# Fitting a minibinder to a bacterial macro domain

The surface this binder covers is a short stretch of helix and the loops around it, on a macro domain-containing protein from Pseudomonadota. The helix offers leucines and an arginine, while the loops contribute a tyrosine and a mix of charges. A 77-residue minibinder lies against this patch with two helices.

Target sequence: MSEKPVSGDPVKDVFVFGSDLAGRHAEGDALIALRDHGAVYGRAVGLQGRSYAIPVRDENGKPLPVPVIARYVKAFLRFAEIHREMTFHVTRLGCGHGAHRNEDIAPLFAGAPPNCRLPPAWRRIIERHAGAGDGAKPARSAR

Starting binder: SFEELKKKLKKAFKNFREDVDSILKKGKEKLEEMIEEGASGEELIEKVQEIKKNLEVLPQGFINYLKSLVEEAMAQQ

Backbone model:
Amino acid sequence: MSEKPVSGDPVKDVFVFGSDLAGRHAEGDALIALRDHGAVYGRAVGLQGRSYAIPVRDENGKPLPVPVIARYVKAFLRFAEIHREMTFHVTRLGCGHGAHRNEDIAPLFAGAPPNCRLPPAWRRIIERHAGAGDGAKPARSAR
Amino acid sequence: SFEELKKKLKKAFKNFREDVDSILKKGKEKLEEMIEEGASGEELIEKVQEIKKNLEVLPQGFINYLKSLVEEAMAQQ
């Protein structure tokens, strides 16, 4: 694991945003990440400053297919599981104008570790998918 | 190789120009919309400052990226 925060401050809160495969970071949440969260121009994937990029569009701005996004989401979830000291604030990535619906993307985050803060709209969608497939309810942590 | 570098540089400058143009165009359109909707001078000034901040972040990142492309090409000699 050689990825490190950009500044000398410990990274506790990580802004998770949808990127393009060229790392242009020139609009929407990616521009916010570049401006405010230390995202790195040209870097399409992974931890960068106080942010984490999950590709959701190709270099020309066309939405990636959901199965491709799913592979990047899986890599993110593994990273979050390993880095329990961080809190990941996940945006509604992949669901922007002309892109995918919440119902297409939210289920990819099922099983996210507790240090991932998911958009409120996604929690209901994930619960419906879990309920439809299996009746088992995950145990809640104490307070 | 430097031949690959030339191709990458051409694309990088094209993309950067397009992105700057897009920020400016969207900023202009938003300011015009706000004026038509009766925005206050204070609201307009705040939007101008936001456009400035969006534009300020791109050049250093782009220059760092160009440097990385050159360094990669040098390592391949």

Nothing here is measured in a lab: structures and binding effects alike are computed predictions. Each step changes the binder and compares the result with the parent sequence, the best design so far.

## The target's helix and the Arg24 loop

Step 1. What happens on changing valine 57 to arginine? This valine, in the binder's second helix, rests against the target's Leu34 and Arg35.

Prediction: a loss. Arg57 still touches Leu34 but no longer Arg35, perhaps because the two positive charges repel or because the long side chain fits poorly.

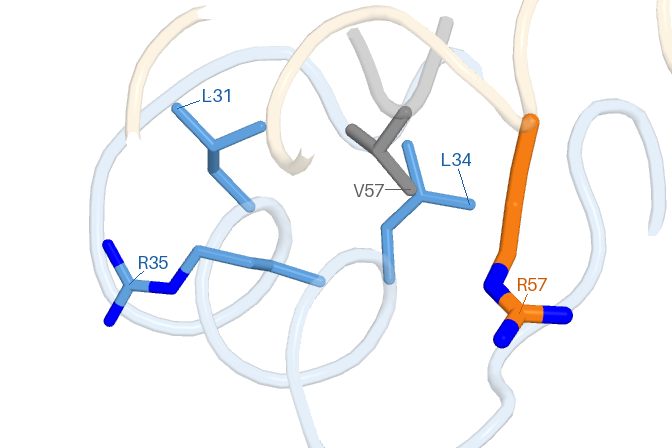
Valine 57 to arginine near the target's Leu31, Leu34 and Arg35, with the old side chain gray, the new one orange and target residues blue. The close-ups each come from a single predicted structure, whose polar contacts are dashed; the text follows the consensus of the predictions, so the two can differ.

Step 2. How does glutamate 18 to arginine fare alongside asparagine 54 to aspartate? Glu18, in the first helix, forms a salt bridge with the target's Arg24. Asn54 sits against the target's Leu31 and hydrogen-bonds to Arg35.

Prediction: the pair is very harmful, leaving no reliable binding pose. Turning a salt bridge into a meeting of like charges is a plausible cause, though either change could be responsible.

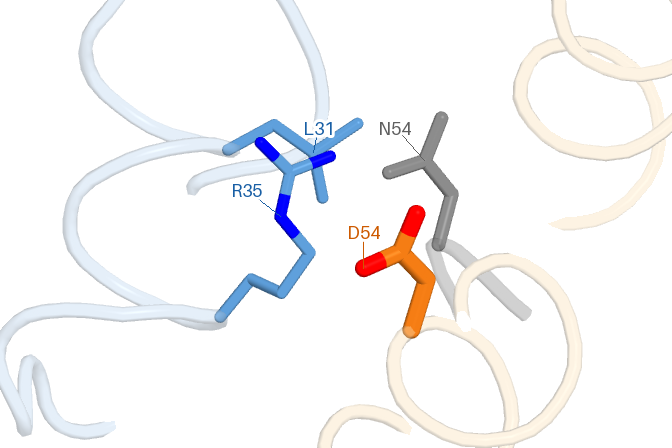
Asparagine 54 to aspartate, with the target's Leu31 and Arg35.

Step 3. Does one extra carbon matter, in aspartate 19 to glutamate? Asp19 also pairs with the target's Arg24, and lies against Ala26.

Prediction: a large loss, with the binder's placement now uncertain. Since the charge is the same, the site seems to need aspartate's shorter reach.

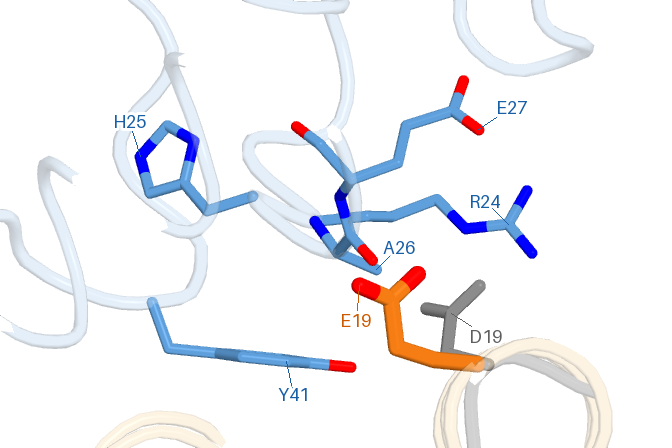
Aspartate 19 to glutamate, laid onto the parent's pose beside the target's Arg24, His25 and Ala26.

Step 4. What about valine 57 to glutamine, a neutral side chain between the target's Leu34 and Arg35?

Prediction: the variant is inferior by the score. Gln57 keeps only Leu34, and farther away the binder's Tyr65 slips off the target's Tyr41. An uncharged residue loses Arg35 too, so repulsion is unlikely to be the whole story.

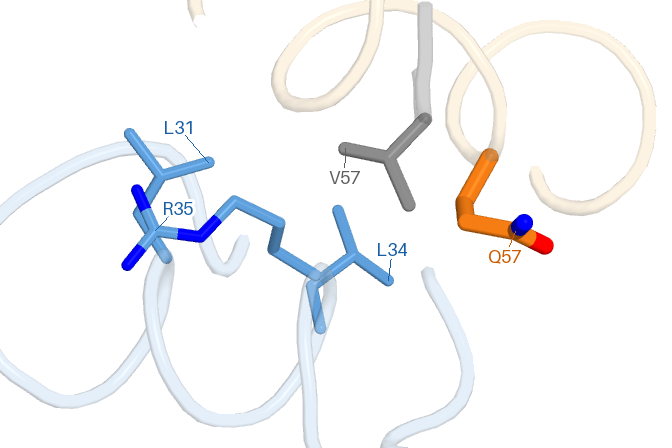
Valine 57 to glutamine beside the target's Leu31, Leu34 and Arg35.

Step 5. How does valine 57 to tyrosine, an aromatic ring, suit the same Leu34 and Arg35 contacts?

Prediction: it is harmful. Despite its size, Tyr57 merely grazes Leu34. Valine's compact, branched shape appears to match this helix face better than longer side chains do.

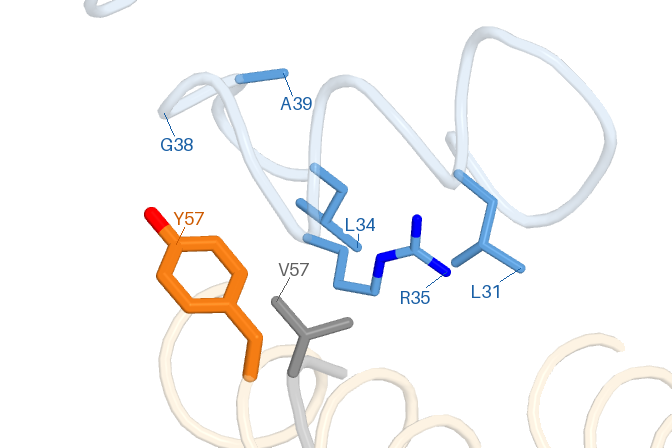
Valine 57 to tyrosine, with the target's Leu31, Leu34, Arg35, Gly38 and Ala39.

## Around Tyr41 and the neighboring loops

Step 6. What follows from changing tyrosine 65 to aspartate? This second-helix tyrosine covers the target's Tyr41 and Gly42.

Prediction: a heavy loss, and no dependable pose. Glycine leaves the backbone open for a flat ring to lie on, and a small charged group probably cannot replace that cover.

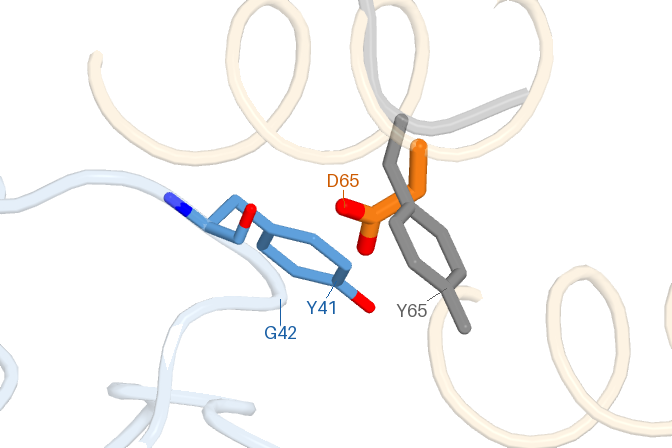
Tyrosine 65 to aspartate, laid onto the parent's pose at the target's Tyr41 and Gly42.

Step 7. What if lysine 11 to histidine comes with aspartate 19 to methionine? Lys11 leans on the target's Glu59 and forms a salt bridge with it, while Asp19 holds Arg24 and touches Ala26.

Prediction: the result is far inferior by the score and cannot be placed with confidence. The partners of two salt bridges go at once, a likely reason, but their shares cannot be separated.

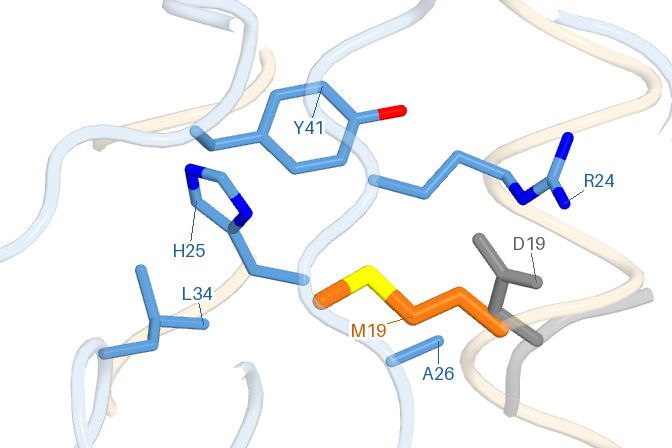
Aspartate 19 to methionine among the target's Arg24, His25, Ala26, Leu34 and Tyr41.

Step 8. How do asparagine 15 to glutamine and tyrosine 65 to leucine work together? Asn15 touches the target's Arg24, and Tyr65 lies over Tyr41 and Gly42.

Prediction: a large loss, without a trustworthy pose. Leucine is hydrophobic but lacks a flat face, which may matter here, though the glutamine could also contribute.

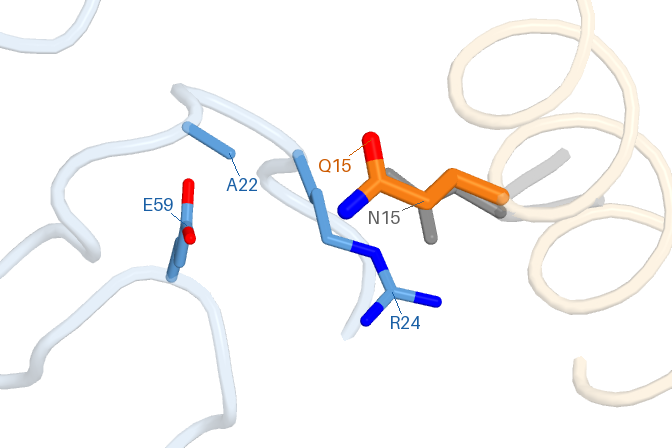
Asparagine 15 to glutamine near the target's Ala22, Arg24 and Glu59.

Step 9. What does tyrosine 65 to histidine do, putting a smaller ring over the target's Tyr41 and Gly42?

Prediction: it is harmful. His65 keeps both contacts, but the binder's Leu58 leaves the target's Leu34, and its Phe62 leaves Tyr41. A ring seems to preserve the local fit, while this more polar one may support the surrounding packing less well.

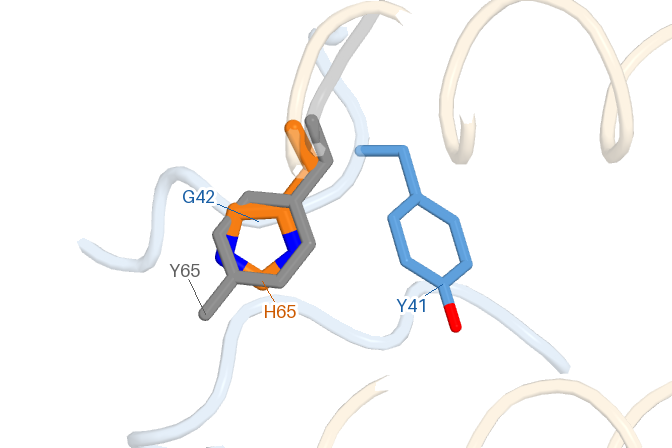
Tyrosine 65 to histidine over the target's Tyr41 and Gly42.

Step 10. Can aspartate 19 to tyrosine trade the charge pairing with the target's Arg24, and the contact with Ala26, for ring packing?

Prediction: the trade is very harmful, and no convincing pose emerges. Together with the glutamate result, this suggests that the site wants both small size and negative charge.

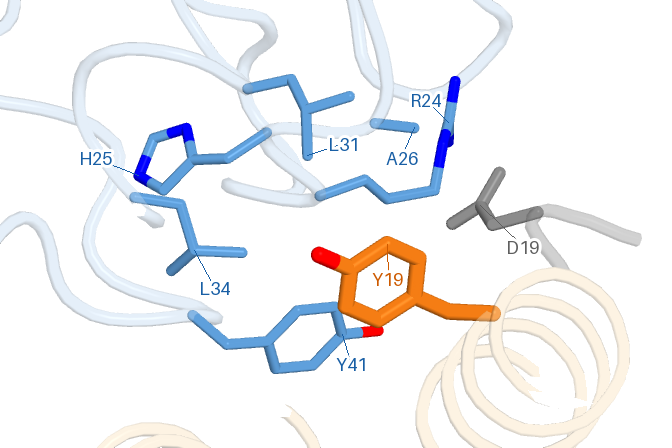
Aspartate 19 to tyrosine, with the target's Arg24, Ala26, Leu31, Leu34 and Tyr41.

## The hydrophobic middle and its borders

Step 11. What comes of isoleucine 23 to phenylalanine? Ile23, in the first helix, nestles against the target's Leu31.

Prediction: a loss. Phe23 still meets Leu31, but the binder's Leu58 swaps the target's Leu34 and Tyr41 for Ala26 and Leu31. The bulkier ring apparently shifts how the neighboring helix sits.

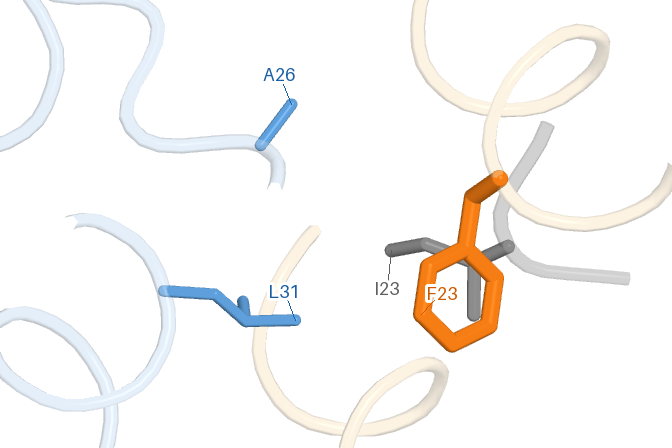
Isoleucine 23 to phenylalanine beside the target's Ala26 and Leu31.

Step 12. How does lysine 53 to glutamate fare with valine 57 to phenylalanine? Lys53 only brushes the target's Arg35, while Val57 contacts both Leu34 and Arg35.

Prediction: this variant is much inferior by the score, with no secure pose. Glutamate could in principle attract Arg35, but any benefit is hidden. The earlier changes at 57 make the ring a suspect, without proving it the cause.

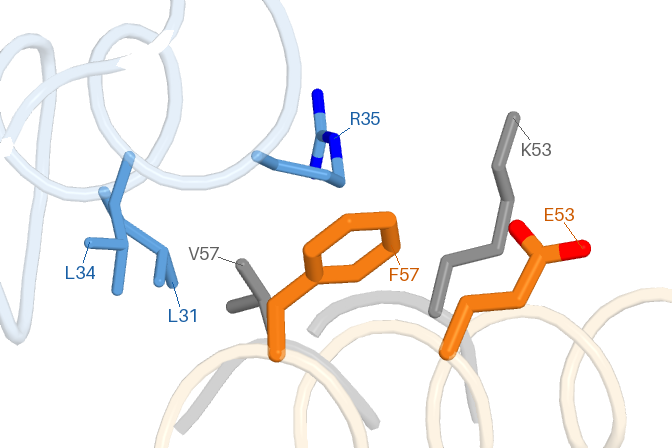
Valine 57 to phenylalanine and lysine 53 to glutamate, with the target's Leu31, Leu34 and Arg35.

Step 13. What about phenylalanine 16 to tyrosine plus phenylalanine 62 to threonine? These rings, one from each binder helix, both press on the target's Tyr41.

Prediction: the combination is harmful. Tyr16 makes no lasting target contact, Thr62 hardly reaches Tyr41, and the binder's Leu58 loses Leu34 and Tyr41. The two changes together seem to loosen a hydrophobic cluster.

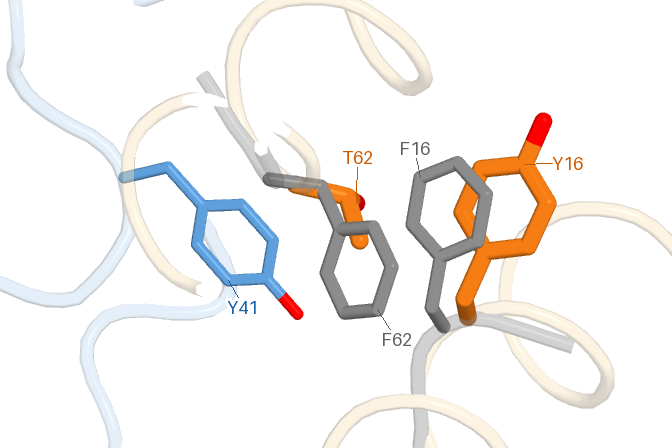
Phenylalanine 62 to threonine and phenylalanine 16 to tyrosine around the target's Tyr41.

Step 14. What happens when aspartate 19 to tyrosine is joined by valine 57 to histidine? The original residues meet the target's Arg24 and Ala26, and its Leu34 and Arg35, respectively.

Prediction: a large loss, with the pose again unresolved. Tyr19 does this by itself, so we learn little about histidine beyond its offering no rescue.

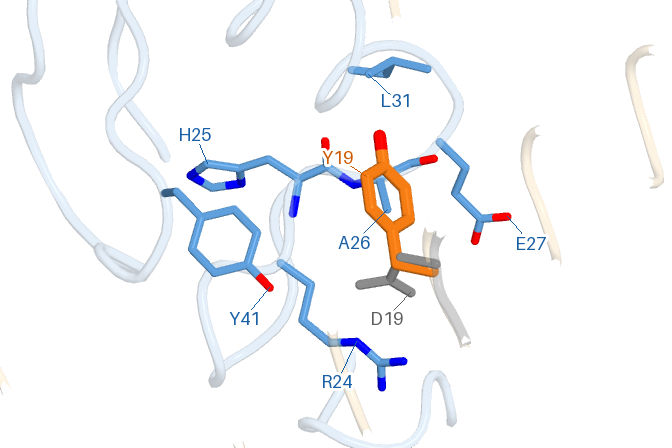
Aspartate 19 to tyrosine, laid onto the parent's pose near the target's Arg24, Ala26, Glu27 and Tyr41.

## The Glu59 edge and the binder's second helix

Step 15. How does asparagine 15 to tyrosine fare, at a position whose only target contact is Arg24?

Prediction: a gain, and this becomes the parent sequence. Tyr15 lies against the target's Ala22, Arg24 and Glu59, and hydrogen-bonds to Glu59. A broad ring with a polar tip probably suits this spot because it can span two loops.

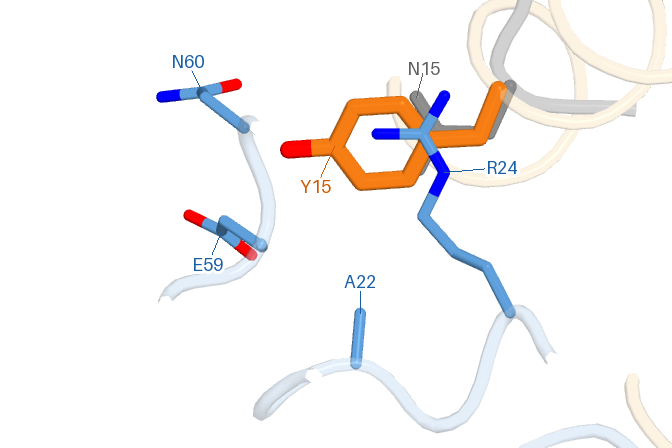
Asparagine 15 to tyrosine among the target's Ala22, Arg24, Glu59 and Asn60.

Step 16. Does glutamine 60 to lysine matter, given that this binder glutamine has no consistent contact with the target?

Prediction: it is helpful, and Lys60 is carried forward with Tyr15. The lysine makes no regular contact either, although the binder's Leu58 now reaches the target's Ala26. The contacts offer no clear explanation.

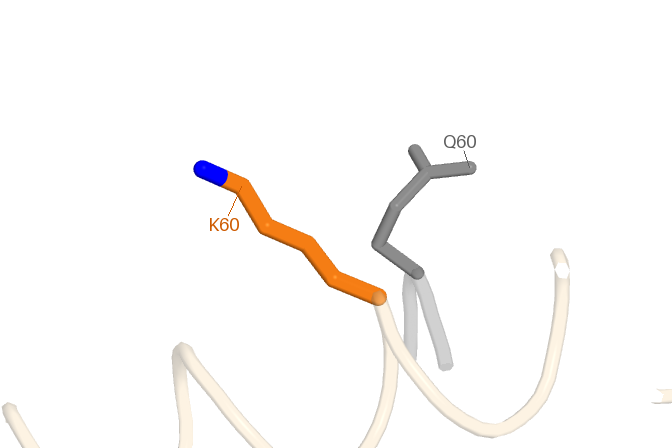
Glutamine 60 to lysine, with no target residue close enough to draw.

Step 17. What do proline 59 to arginine and tyrosine 65 to phenylalanine do together? The binder's Pro59 has no stable target contact, and Tyr65 covers the target's Tyr41 and Gly42.

Prediction: the pair is superior by the score, so both join the parent sequence. Arg59 forms no persistent contact, while Phe65 keeps Tyr41 and Gly42, suggesting that the hydroxyl is dispensable. Removing proline may steady the helix, or the less polar ring may pack better, but neither change is tested alone.

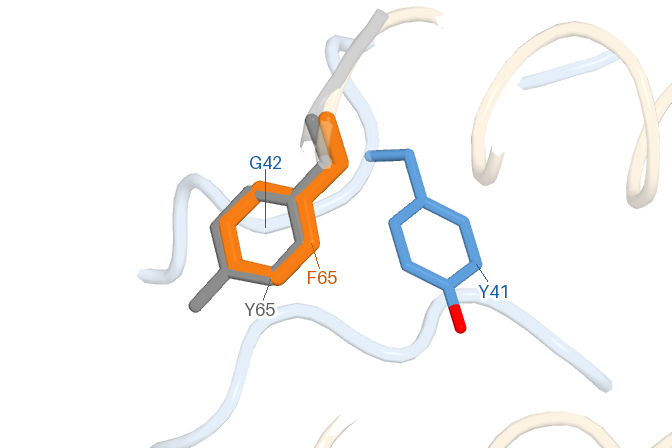
Tyrosine 65 to phenylalanine over the target's Tyr41 and Gly42.

Step 18. What about tyrosine 15 to lysine with asparagine 54 to histidine? Tyr15 spans the target's Ala22, Arg24 and Glu59, and Asn54 links its Leu31 and Arg35.

Prediction: a large loss. Lys15 hydrogen-bonds to the backbone of Glu59 but brings a positive charge up against Arg24. His54 keeps Leu31 and bonds to the backbone of Ala26 instead of Arg35.

The binder's Val57 gains Leu31, but its Glu18 loses the salt bridge to Arg24, and its Lys53 loses a contact that the parent makes with Arg35. Disturbing both target arginines likely outweighs the new contacts, with the blame undivided.

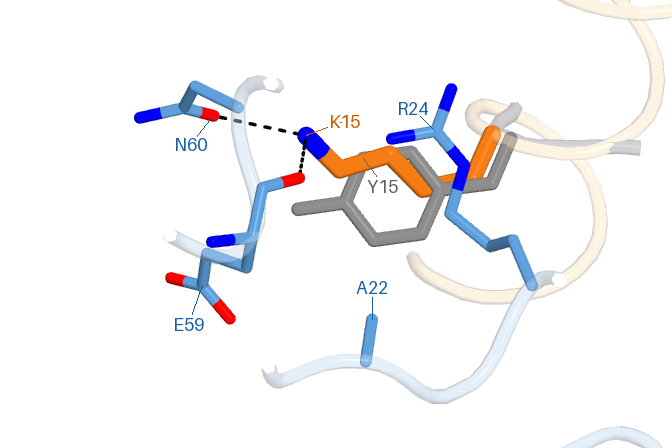
Tyrosine 15 to lysine near the target's Ala22, Arg24, Glu59 and Asn60.

Step 19. What does an added hydroxyl do, in phenylalanine 62 to tyrosine? Phe62 rests on the target's Tyr41.

Prediction: it is harmful. Tyr62 still meets Tyr41, so the contacts do not account for the result. One possibility is that the hydroxyl sits in hydrophobic surroundings without a bonding partner.

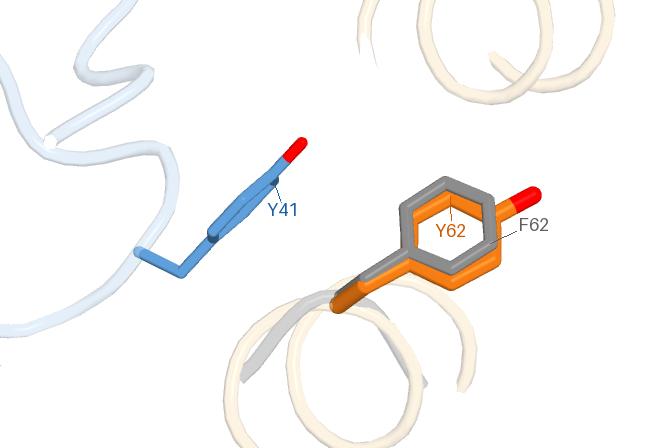
Phenylalanine 62 to tyrosine beside the target's Tyr41.

## What this surface asks of a binder

The best design comes from step 17. It carries asparagine 15 to tyrosine, proline 59 to arginine, glutamine 60 to lysine and tyrosine 65 to phenylalanine. It is far superior to the start by the score, and its interface is modelled with confidence.

Final binder: SFEELKKKLKKAFKYFREDVDSILKKGKEKLEEMIEEGASGEELIEKVQEIKKNLEVLRKGFINFLKSLVEEAMAQQ

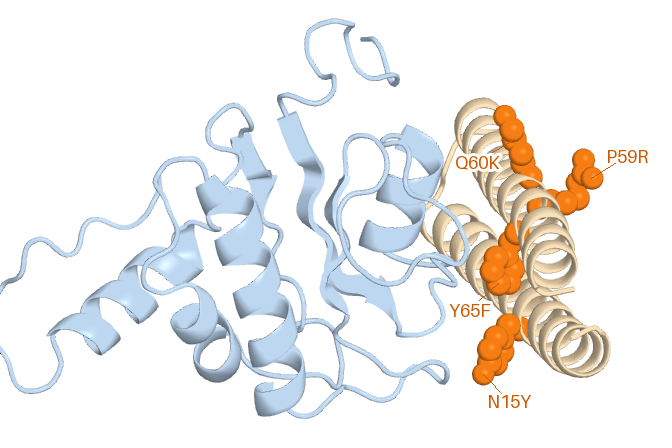
The final complex, with the target pale blue, the binder pale orange and side chains that differ from the start as orange spheres.

Along the charged loops, the predictions favor short, acidic Asp19 at the target's Arg24, and Tyr15 reaching from Ala22 and Arg24 to Glu59. The binder also retains salt bridges from Glu18 to Arg24, Lys11 to Glu59 and Lys26 to Glu27, though no step isolates their value.

On the target's helix, they favor compact Val57 against Leu34 and Arg35, with Asn54 and Lys53 alongside at Arg35. Around the target's Tyr41 they favor hydrophobic cover from Leu58, Phe62 and a six-membered aromatic ring at 65 that also lies over Gly42. Lys60 is favored too, for reasons that remain unclear.

The predictions argue against lengthening or neutralizing Asp19, putting long or bulky residues at 57, enlarging Ile23 to phenylalanine, adding a hydroxyl at 62, or making 65 small and polar. Positive charge next to the target's Arg24 also looks best avoided, although that evidence comes only from paired changes.